# Designing a minibinder against YfcG

On the bacterial disulfide-bond oxidoreductase YfcG, the binder covered a surface of helices and loops. Leucines, a tryptophan and a phenylalanine formed a nonpolar patch, while another part of the site offered arginines, a glutamine and an isoleucine. All structures and binding outcomes here were predicted by computation, and none came from an assay.

Target sequence: MMKLYFDPQSRSQVAKWMLDEAGVDYEIVPTLIREKAHKKPDYLKINPAGKLPALVDGRTRVFENAAICMYVAEKFPQARLAPSVGSPDRGRYLSLMVYSTAQLEPSMGDSLLGLHSNNSARGWTHFEQAKDAVERELGYGPYLFGAQFTAADVMIGSMFIWHRAFGGRSNRPKIDAYIDRLQARPKGMKFG

Starting binder, 63 residues: MRTLFELLDTMPDEDKQLFARLAEVVFDDGDDSSPDALALRAKHNISREELRANADSLMYYRN

In silico complex, binder last:
């Protein structure tokens, strides 16, 4: 049985969303931030970053939400949560999975804290440009890959859902409508 | 009470960054009475409850 190290008040909700969309069985292992469970030596052996989530599948350890989502999509191809290897969409899918953590999340964090200056040591964009890119890749929708909901929607969508849950505003009606569609899914993240 | 993003949007950038540093200390019943915390609260009309709730929110948002 796959084990998800999870605190409901954390980004581990993203991995839970992916597992629920895949329709697979898994066990919740409570790992509460208030108890500093994510910083204890036994947990650090699973996820050396000391962050949530982590997934354990037999002898396999997976940490980072994007990696967990890709792992689940590949393990359960019948759930059709990723473009198949070799399809024309596979490359853009990989790009969006990485974009979510390498460009969108850090630019959103910069926007939150007023860290808008271009530091030449930074390798990521500004939040406004990240939103532009997401809108372009969404196109007519309803999801990033048309009618096929994928792990890319889980990763990109969850960043905006989490942002909104803490009072953030996209200021983009197209993104807001997309988030509403994602939260309306039976298995979708239900924050706020 | 304002949400995390609503509160931070009322502050100049340097105060947002001060708030982020204070949140590390205030989180989970930590010390909310340092001179910096009191000054930030006075400057931006932030109740003790609002400071504590949003310090917790920032720490959860990051995790």
């Amino acid at each position: 049985m796959m084990k998800l190290y999870f605190d409901p008040q954390s980004r581990s909700q993203v991995a839970k969303w992916m597992l629920d969309e895949a329709g697979v069985d898994y066990e919740i292992v409570p790992t509460l931030i208030r108890e500093k469970a994510h910083k204890k030596p036994d947990y650090l052996k699973i996820n050396p970053a000391g962050k949530l989530p982590a997934l354990v599948d037999g002898r396999t350890r997976v940490f980072e939400n994007a990696a967990i989502c890709m792992y689940v999509a590949e393990k359960f191809p019948q759930a059709r949560l990723a473009p198949s290897v070799g399809s024309p969409d596979r490359g853009r899918y990989l790009s969006l999975m990485v974009y979510s953590t390498a460009q969108l999340e850090p630019s959103m964090g910069d926007s939150l804290l007023g860290l808008h200056s271009n530091n030449s040591a930074r390798g990521w964009t500004h939040f406004e440009q990240a939103k532009d890119a997401v809108e372009r890749e969404l196109g007519y929708g309803p999801y990033l890959f048309g009618a096929q909901f994928t792990a890319a929607d889980v990763m990109i969508g969850s960043m905006f859902i989490w942002h909104r849950a803490f009072g953030g505003r996209s200021n983009r009606p197209k993104i807001d409508a997309y988030i509403d569609r994602l939260q309306a899914r039976p298995k979708g993240m239900k924050f706020g | 009470m304002r949400t995390l993003f609503e509160l931070l949007d009322t502050m100049p950038d340097e105060d947002k960054q001060l708030f982020a540093r204070l949140a590390e200390v205030v989180f989970d019943d930590g010390d909310d009475s340092s001179p910096d915390a009191l000054a930030l609260r006075a400057k931006h009309n932030i109740s003790r409850e609002e400071l504590r709730a949003n310090a917790d929110s920032l720490m959860y948002y990051r995790n």

Each mutant was made from the working design, the best binder so far, and compared with it. Mutations were carried forward only where stated.

## Mutant 1

Serine went in place of Phe5, and leucine in place of Asp13. In the binder's first helix, Phe5 had touched target Leu112, His163 and residues 166–168. In its second, Asp13 had touched target Gly114.

The pair was predicted to be tolerated. The serine kept a backbone hydrogen bond to target Phe166, and the leucine met target Leu115. Either the ring was dispensable or new contacts offset its loss.

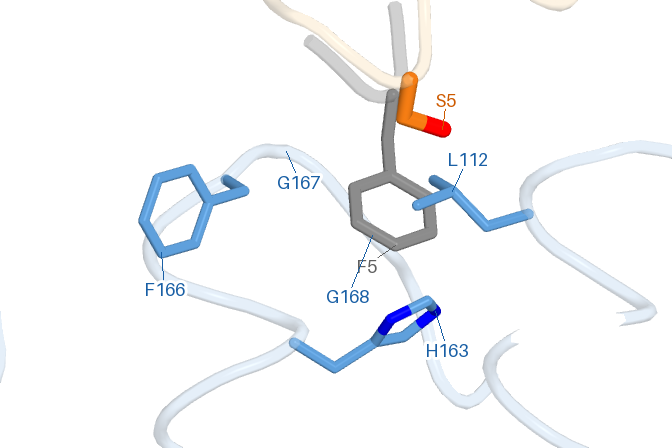
Serine (orange) in place of binder Phe5 (gray), with target residues including Leu112, His163 and Phe166 in blue. These views use one predicted model apiece and draw its polar contacts as dashes; the text follows the consensus of the predictions, so the two can differ.

## Mutant 2

This mutant had phenylalanine in place of Leu4, which had rested on target Phe166, and tryptophan in place of neighboring Phe5.

Its rank was essentially unchanged. The phenylalanine added target Leu112, while the tryptophan kept the old ring's partners without the backbone hydrogen bond. Extra bulk apparently offered little.

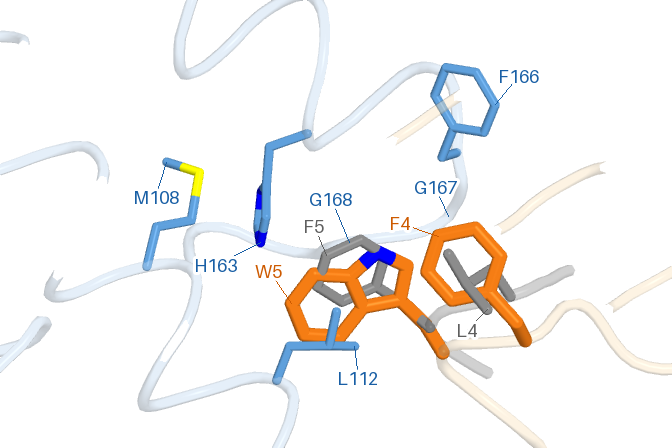
Phenylalanine and tryptophan in place of binder Leu4 and Phe5, near target Leu112 and Phe166.

## Mutant 3

Alanine went in place of Leu8, which had leaned on target Leu112, and glycine in place of Asn45, a loop residue without lasting target contact.

The mutant ranked higher and became the working design. The alanine only grazed target Leu112, which binder Leu4 now reached. A smaller side chain may have let the helix settle, or glycine may have eased the loop, but neither was tested alone.

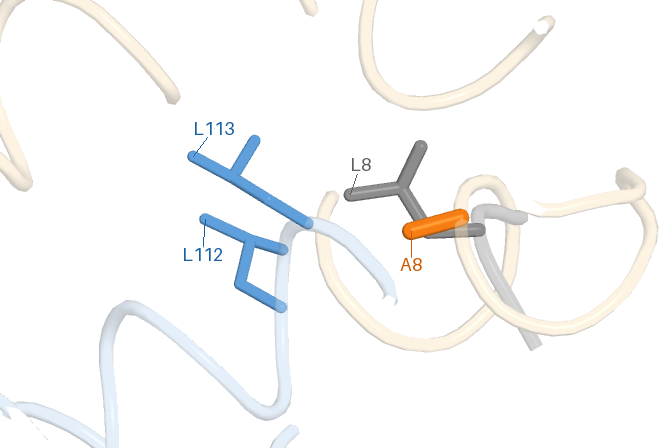
Alanine in place of binder Leu8, near target Leu112 and Leu113.

## Mutant 4

Tyrosine was put in place of Phe5 on the nonpolar patch, and phenylalanine in place of Tyr60, which had touched target Gln9, Ile33 and Phe166 from the binder's fourth helix.

Together they were predicted to be tolerated. The new tyrosine hydrogen-bonded to the backbone of target Met108. The phenylalanine retained target Gln9 and Ile33, suggesting that a ring without a hydroxyl could suffice there.

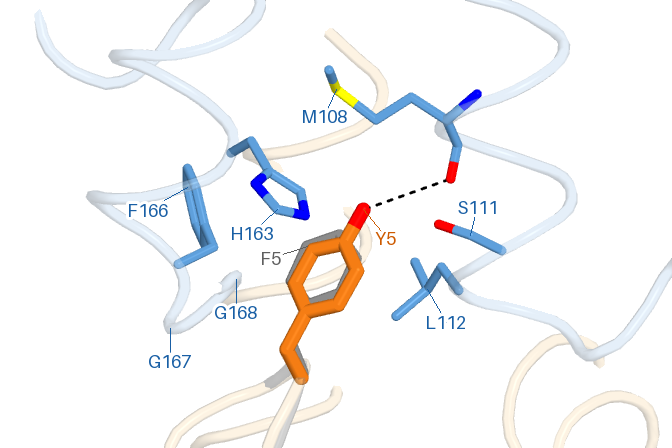
Tyrosine in place of binder Phe5, near target Met108, Leu112 and Phe166.

## Mutant 5

Phenylalanine went in place of Lys16, which had touched target Leu113, and leucine in place of Tyr61, which had lain against target Leu112, Trp162 and Phe166.

The combination was predicted to destabilize the complex. Although the phenylalanine reached target Leu112, the leucine lost that contact and a backbone hydrogen bond to target Trp162. It may have been too small to span the patch.

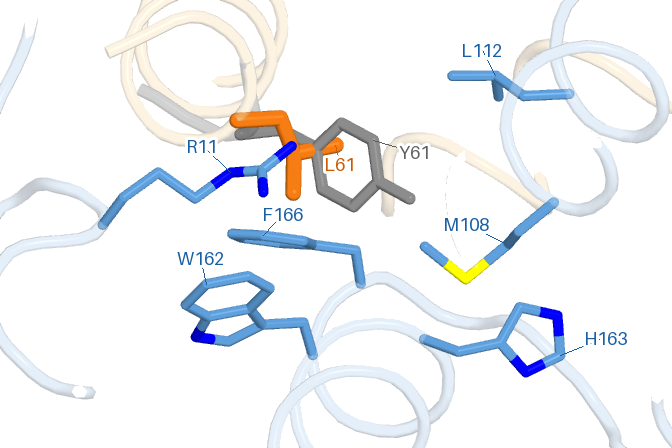
Leucine in place of binder Tyr61, near target Leu112, Trp162 and Phe166.

## Mutant 6

Here isoleucine stood in place of Ala8, which had grazed target Leu112, and glutamate in place of Asp56, the salt-bridge partner of target Arg34.

The mutant ranked lower. The salt bridge survived, but the isoleucine contacted target Leu112 while binder Leu4 lost it. This reversed the shift in mutant 3, suggesting that bulk at binder position 8 interfered.

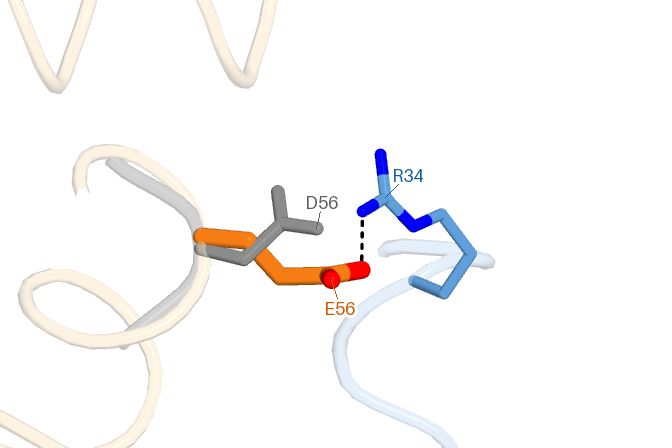
Glutamate in place of binder Asp56, beside target Arg34.

## Mutant 7

Leucine went in place of Lys16, beside target Leu113, and threonine in place of Tyr60, beside target Gln9, Ile33 and Phe166.

These mutations were predicted to be damaging. The leucine kept target Leu113, whereas the threonine traded target Ile33 for Trp162. Losing either the ring or the lysine's charge could have been responsible.

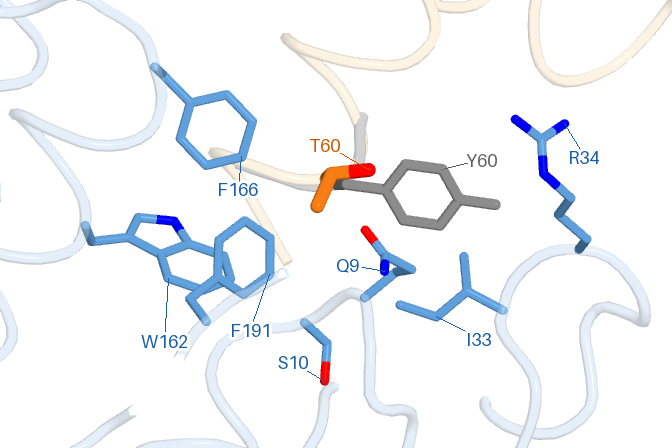
Threonine in place of binder Tyr60, near target Gln9, Ile33 and Trp162.

## Mutant 8

Glutamine in place of Asp13 accompanied asparagine in place of Tyr60. The aspartate had hydrogen-bonded to target His116, and the tyrosine had spanned target Gln9, Ile33 and Phe166.

A lower rank followed. The glutamine touched target Gly114 and Leu115 but lacked the hydrogen bond, and the asparagine kept only target Phe166. Both losses plausibly contributed.

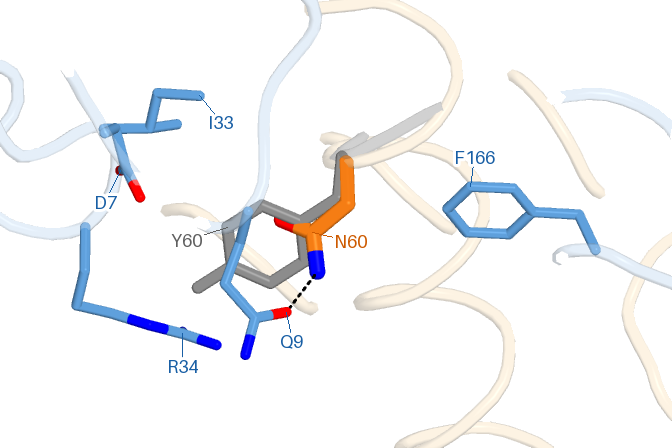
Asparagine in place of binder Tyr60, near target Gln9, Ile33 and Phe166.

## Mutant 9

Asparagine went in place of Leu4, which had covered target Leu112 and Phe166, and tryptophan in place of Glu6, which had brushed target Gly167 and Arg169.

The pair was predicted to destabilize the complex. The asparagine made only a hydrogen bond to the backbone of target Phe166, while the tryptophan and binder Leu7 took over the nonpolar contacts. The first helix probably shifted into a poorer fit.

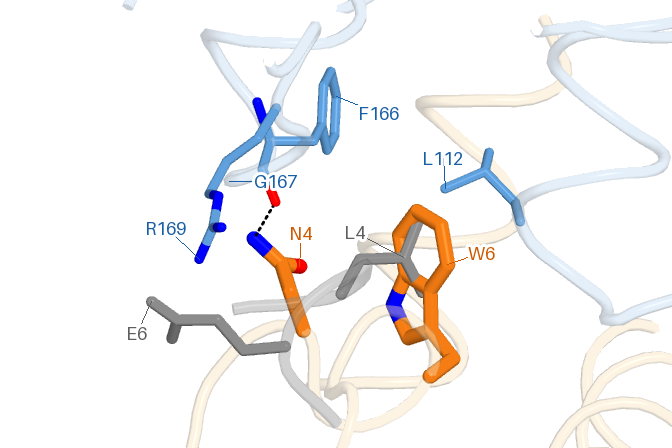
Asparagine and tryptophan in place of binder Leu4 and Glu6, near target Leu112 and Phe166.

## Mutant 10

Lysine went in place of Thr3, which had touched target Gly167, and phenylalanine in place of Arg62, whose backbone had hydrogen-bonded to target Lys51.

The pair was predicted to be advantageous and entered the working design. The phenylalanine kept that bond and added target Gly109, Leu112 and Leu113, while the lysine added target Phe166. Covering more nonpolar surface likely helped, though the two contributions were not separated.

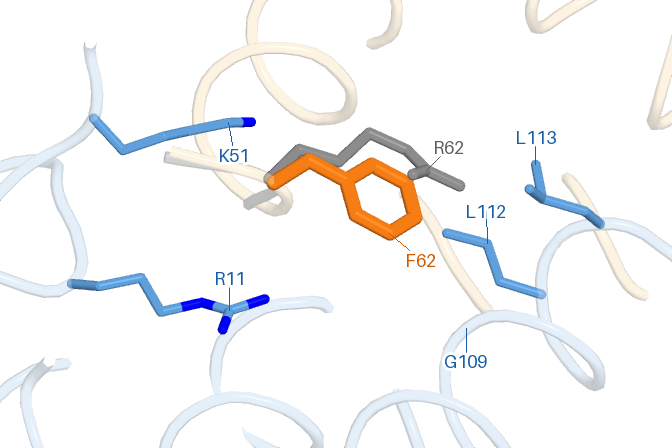
Phenylalanine in place of binder Arg62, near target Lys51, Gly109, Leu112 and Leu113.

## Mutant 11

Tyrosine was put in place of both Phe5, on the patch around target Phe166, and Lys16, against target Leu113.

The mutant ranked far lower. It could not be placed reliably on the target, so no contacts explained the drop. Because binder Tyr5 had been tolerated in mutant 4, Tyr16 was the likelier cause, although the surrounding sequence differed.

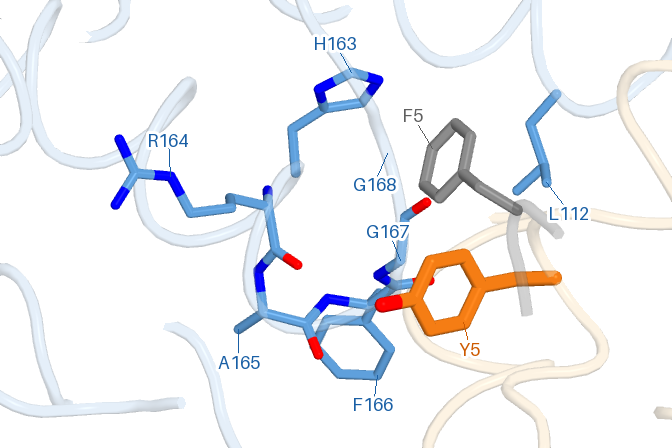
Tyrosine in place of binder Phe5, overlaid on the earlier design's pose near target Leu112, His163 and Phe166.

## Mutant 12

Isoleucine went in place of Ser57, which had touched target Phe166, and tryptophan in place of Tyr60, which by now hydrogen-bonded to target Gln9 and rested on target Ile33.

The change was predicted to be damaging. The isoleucine kept target Phe166, but binder Leu4 and Tyr61 lost it, and the tryptophan merely touched target Gln9. The larger side chains may have crowded their neighbors.

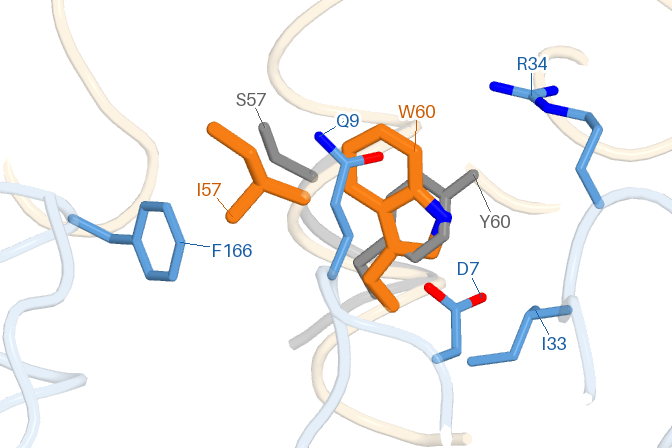
Isoleucine and tryptophan in place of binder Ser57 and Tyr60, near target Gln9, Ile33 and Phe166.

## Mutant 13

This mutant carried phenylalanine in place of Glu6, which had touched target Gly167, and leucine in place of Tyr60, the partner of target Gln9 and Ile33.

It was predicted to destabilize the complex greatly. The phenylalanine found no lasting contact, and the leucine kept both partners but no hydrogen bond. Binder Phe5 and Phe27 also lost backbone hydrogen bonds, yet similar losses had been tolerated earlier, leaving the size of the drop unexplained.

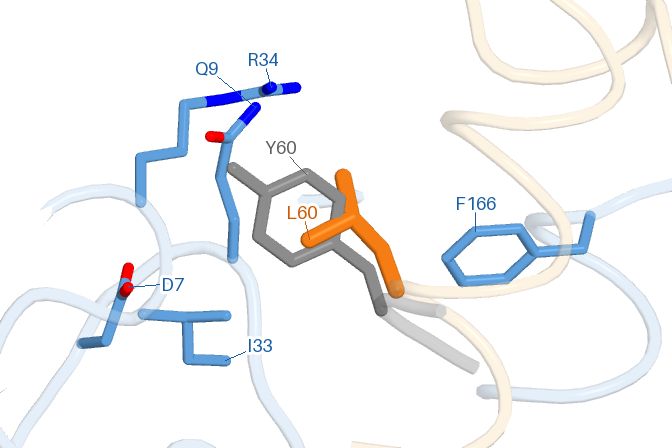
Leucine in place of binder Tyr60, near target Gln9, Ile33 and Phe166.

## Mutant 14

Methionine went in place of Tyr60, and leucine in place of Asn63. Both old residues had touched target Ile33, and Asn63 had shared a backbone hydrogen bond with target Arg11.

The result ranked lower. The leucine preserved its position's contacts, whereas the methionine gained target Phe166 but lost target Ile33 and the hydrogen bond to target Gln9. A flexible chain may have substituted poorly for the ring.

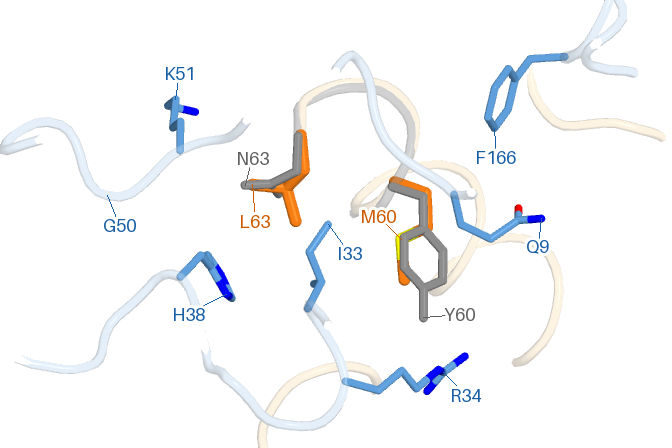
Methionine and leucine in place of binder Tyr60 and Asn63, near target Gln9 and Ile33.

## Mutant 15

Arginine stood in place of Lys16, which had touched target Leu113, and threonine in place of Ser57, which had touched target Phe166.

Although conservative, the pair was predicted to be damaging. Both contacts persisted, and the arginine hydrogen-bonded to the backbone of target Ser111. However, binder Leu4 and Tyr61 lost contacts, as in mutant 12, hinting that branching at binder position 57 disturbed them.

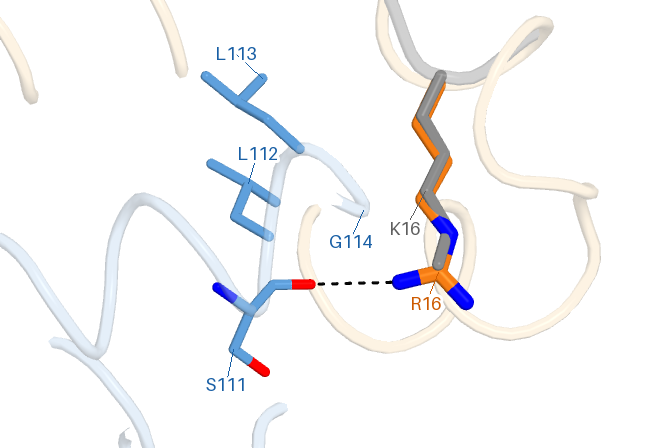
Arginine in place of binder Lys16, near target Ser111 and Leu113.

## The resulting design

Mutant 10 was the best overall, with lysine in place of Thr3, alanine in place of Leu8, glycine in place of Asn45 and phenylalanine in place of Arg62. It ranked far higher than the start, and its interface was predicted with confidence.

Final sequence: MRKLFELADTMPDEDKQLFARLAEVVFDDGDDSSPDALALRAKHGISREELRANADSLMYYFN

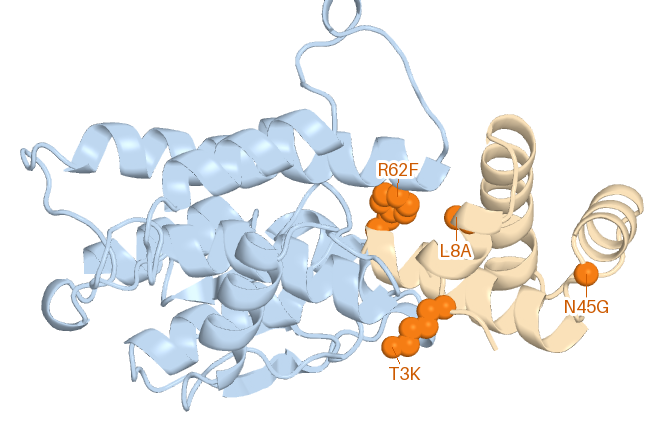
The final complex, with the target pale blue, the binder pale orange and side chains that differ from the start as orange spheres.

## What YfcG wanted from a binder

The predictions favored nonpolar coverage of target Leu112, Leu113, Trp162 and Phe166, supplied by binder Leu4, Phe5, Tyr61 and Phe62. Binder position 4 also accepted phenylalanine, and position 5 accepted side chains from serine to tryptophan. Beside target Gln9 and Ile33, binder position 60 fared best with tyrosine or phenylalanine. Binder Asp28 and Asp56 provided salt bridges to target Lys36 and Arg34, though the need for those charges went untested.

The predictions also favored small residues at binder positions 8 and 57. They disfavored replacing binder Lys16, or introducing asparagine at position 4, an aromatic ring at 6 or leucine at 61. Because the mutations came in pairs, each single-position preference remained an inference.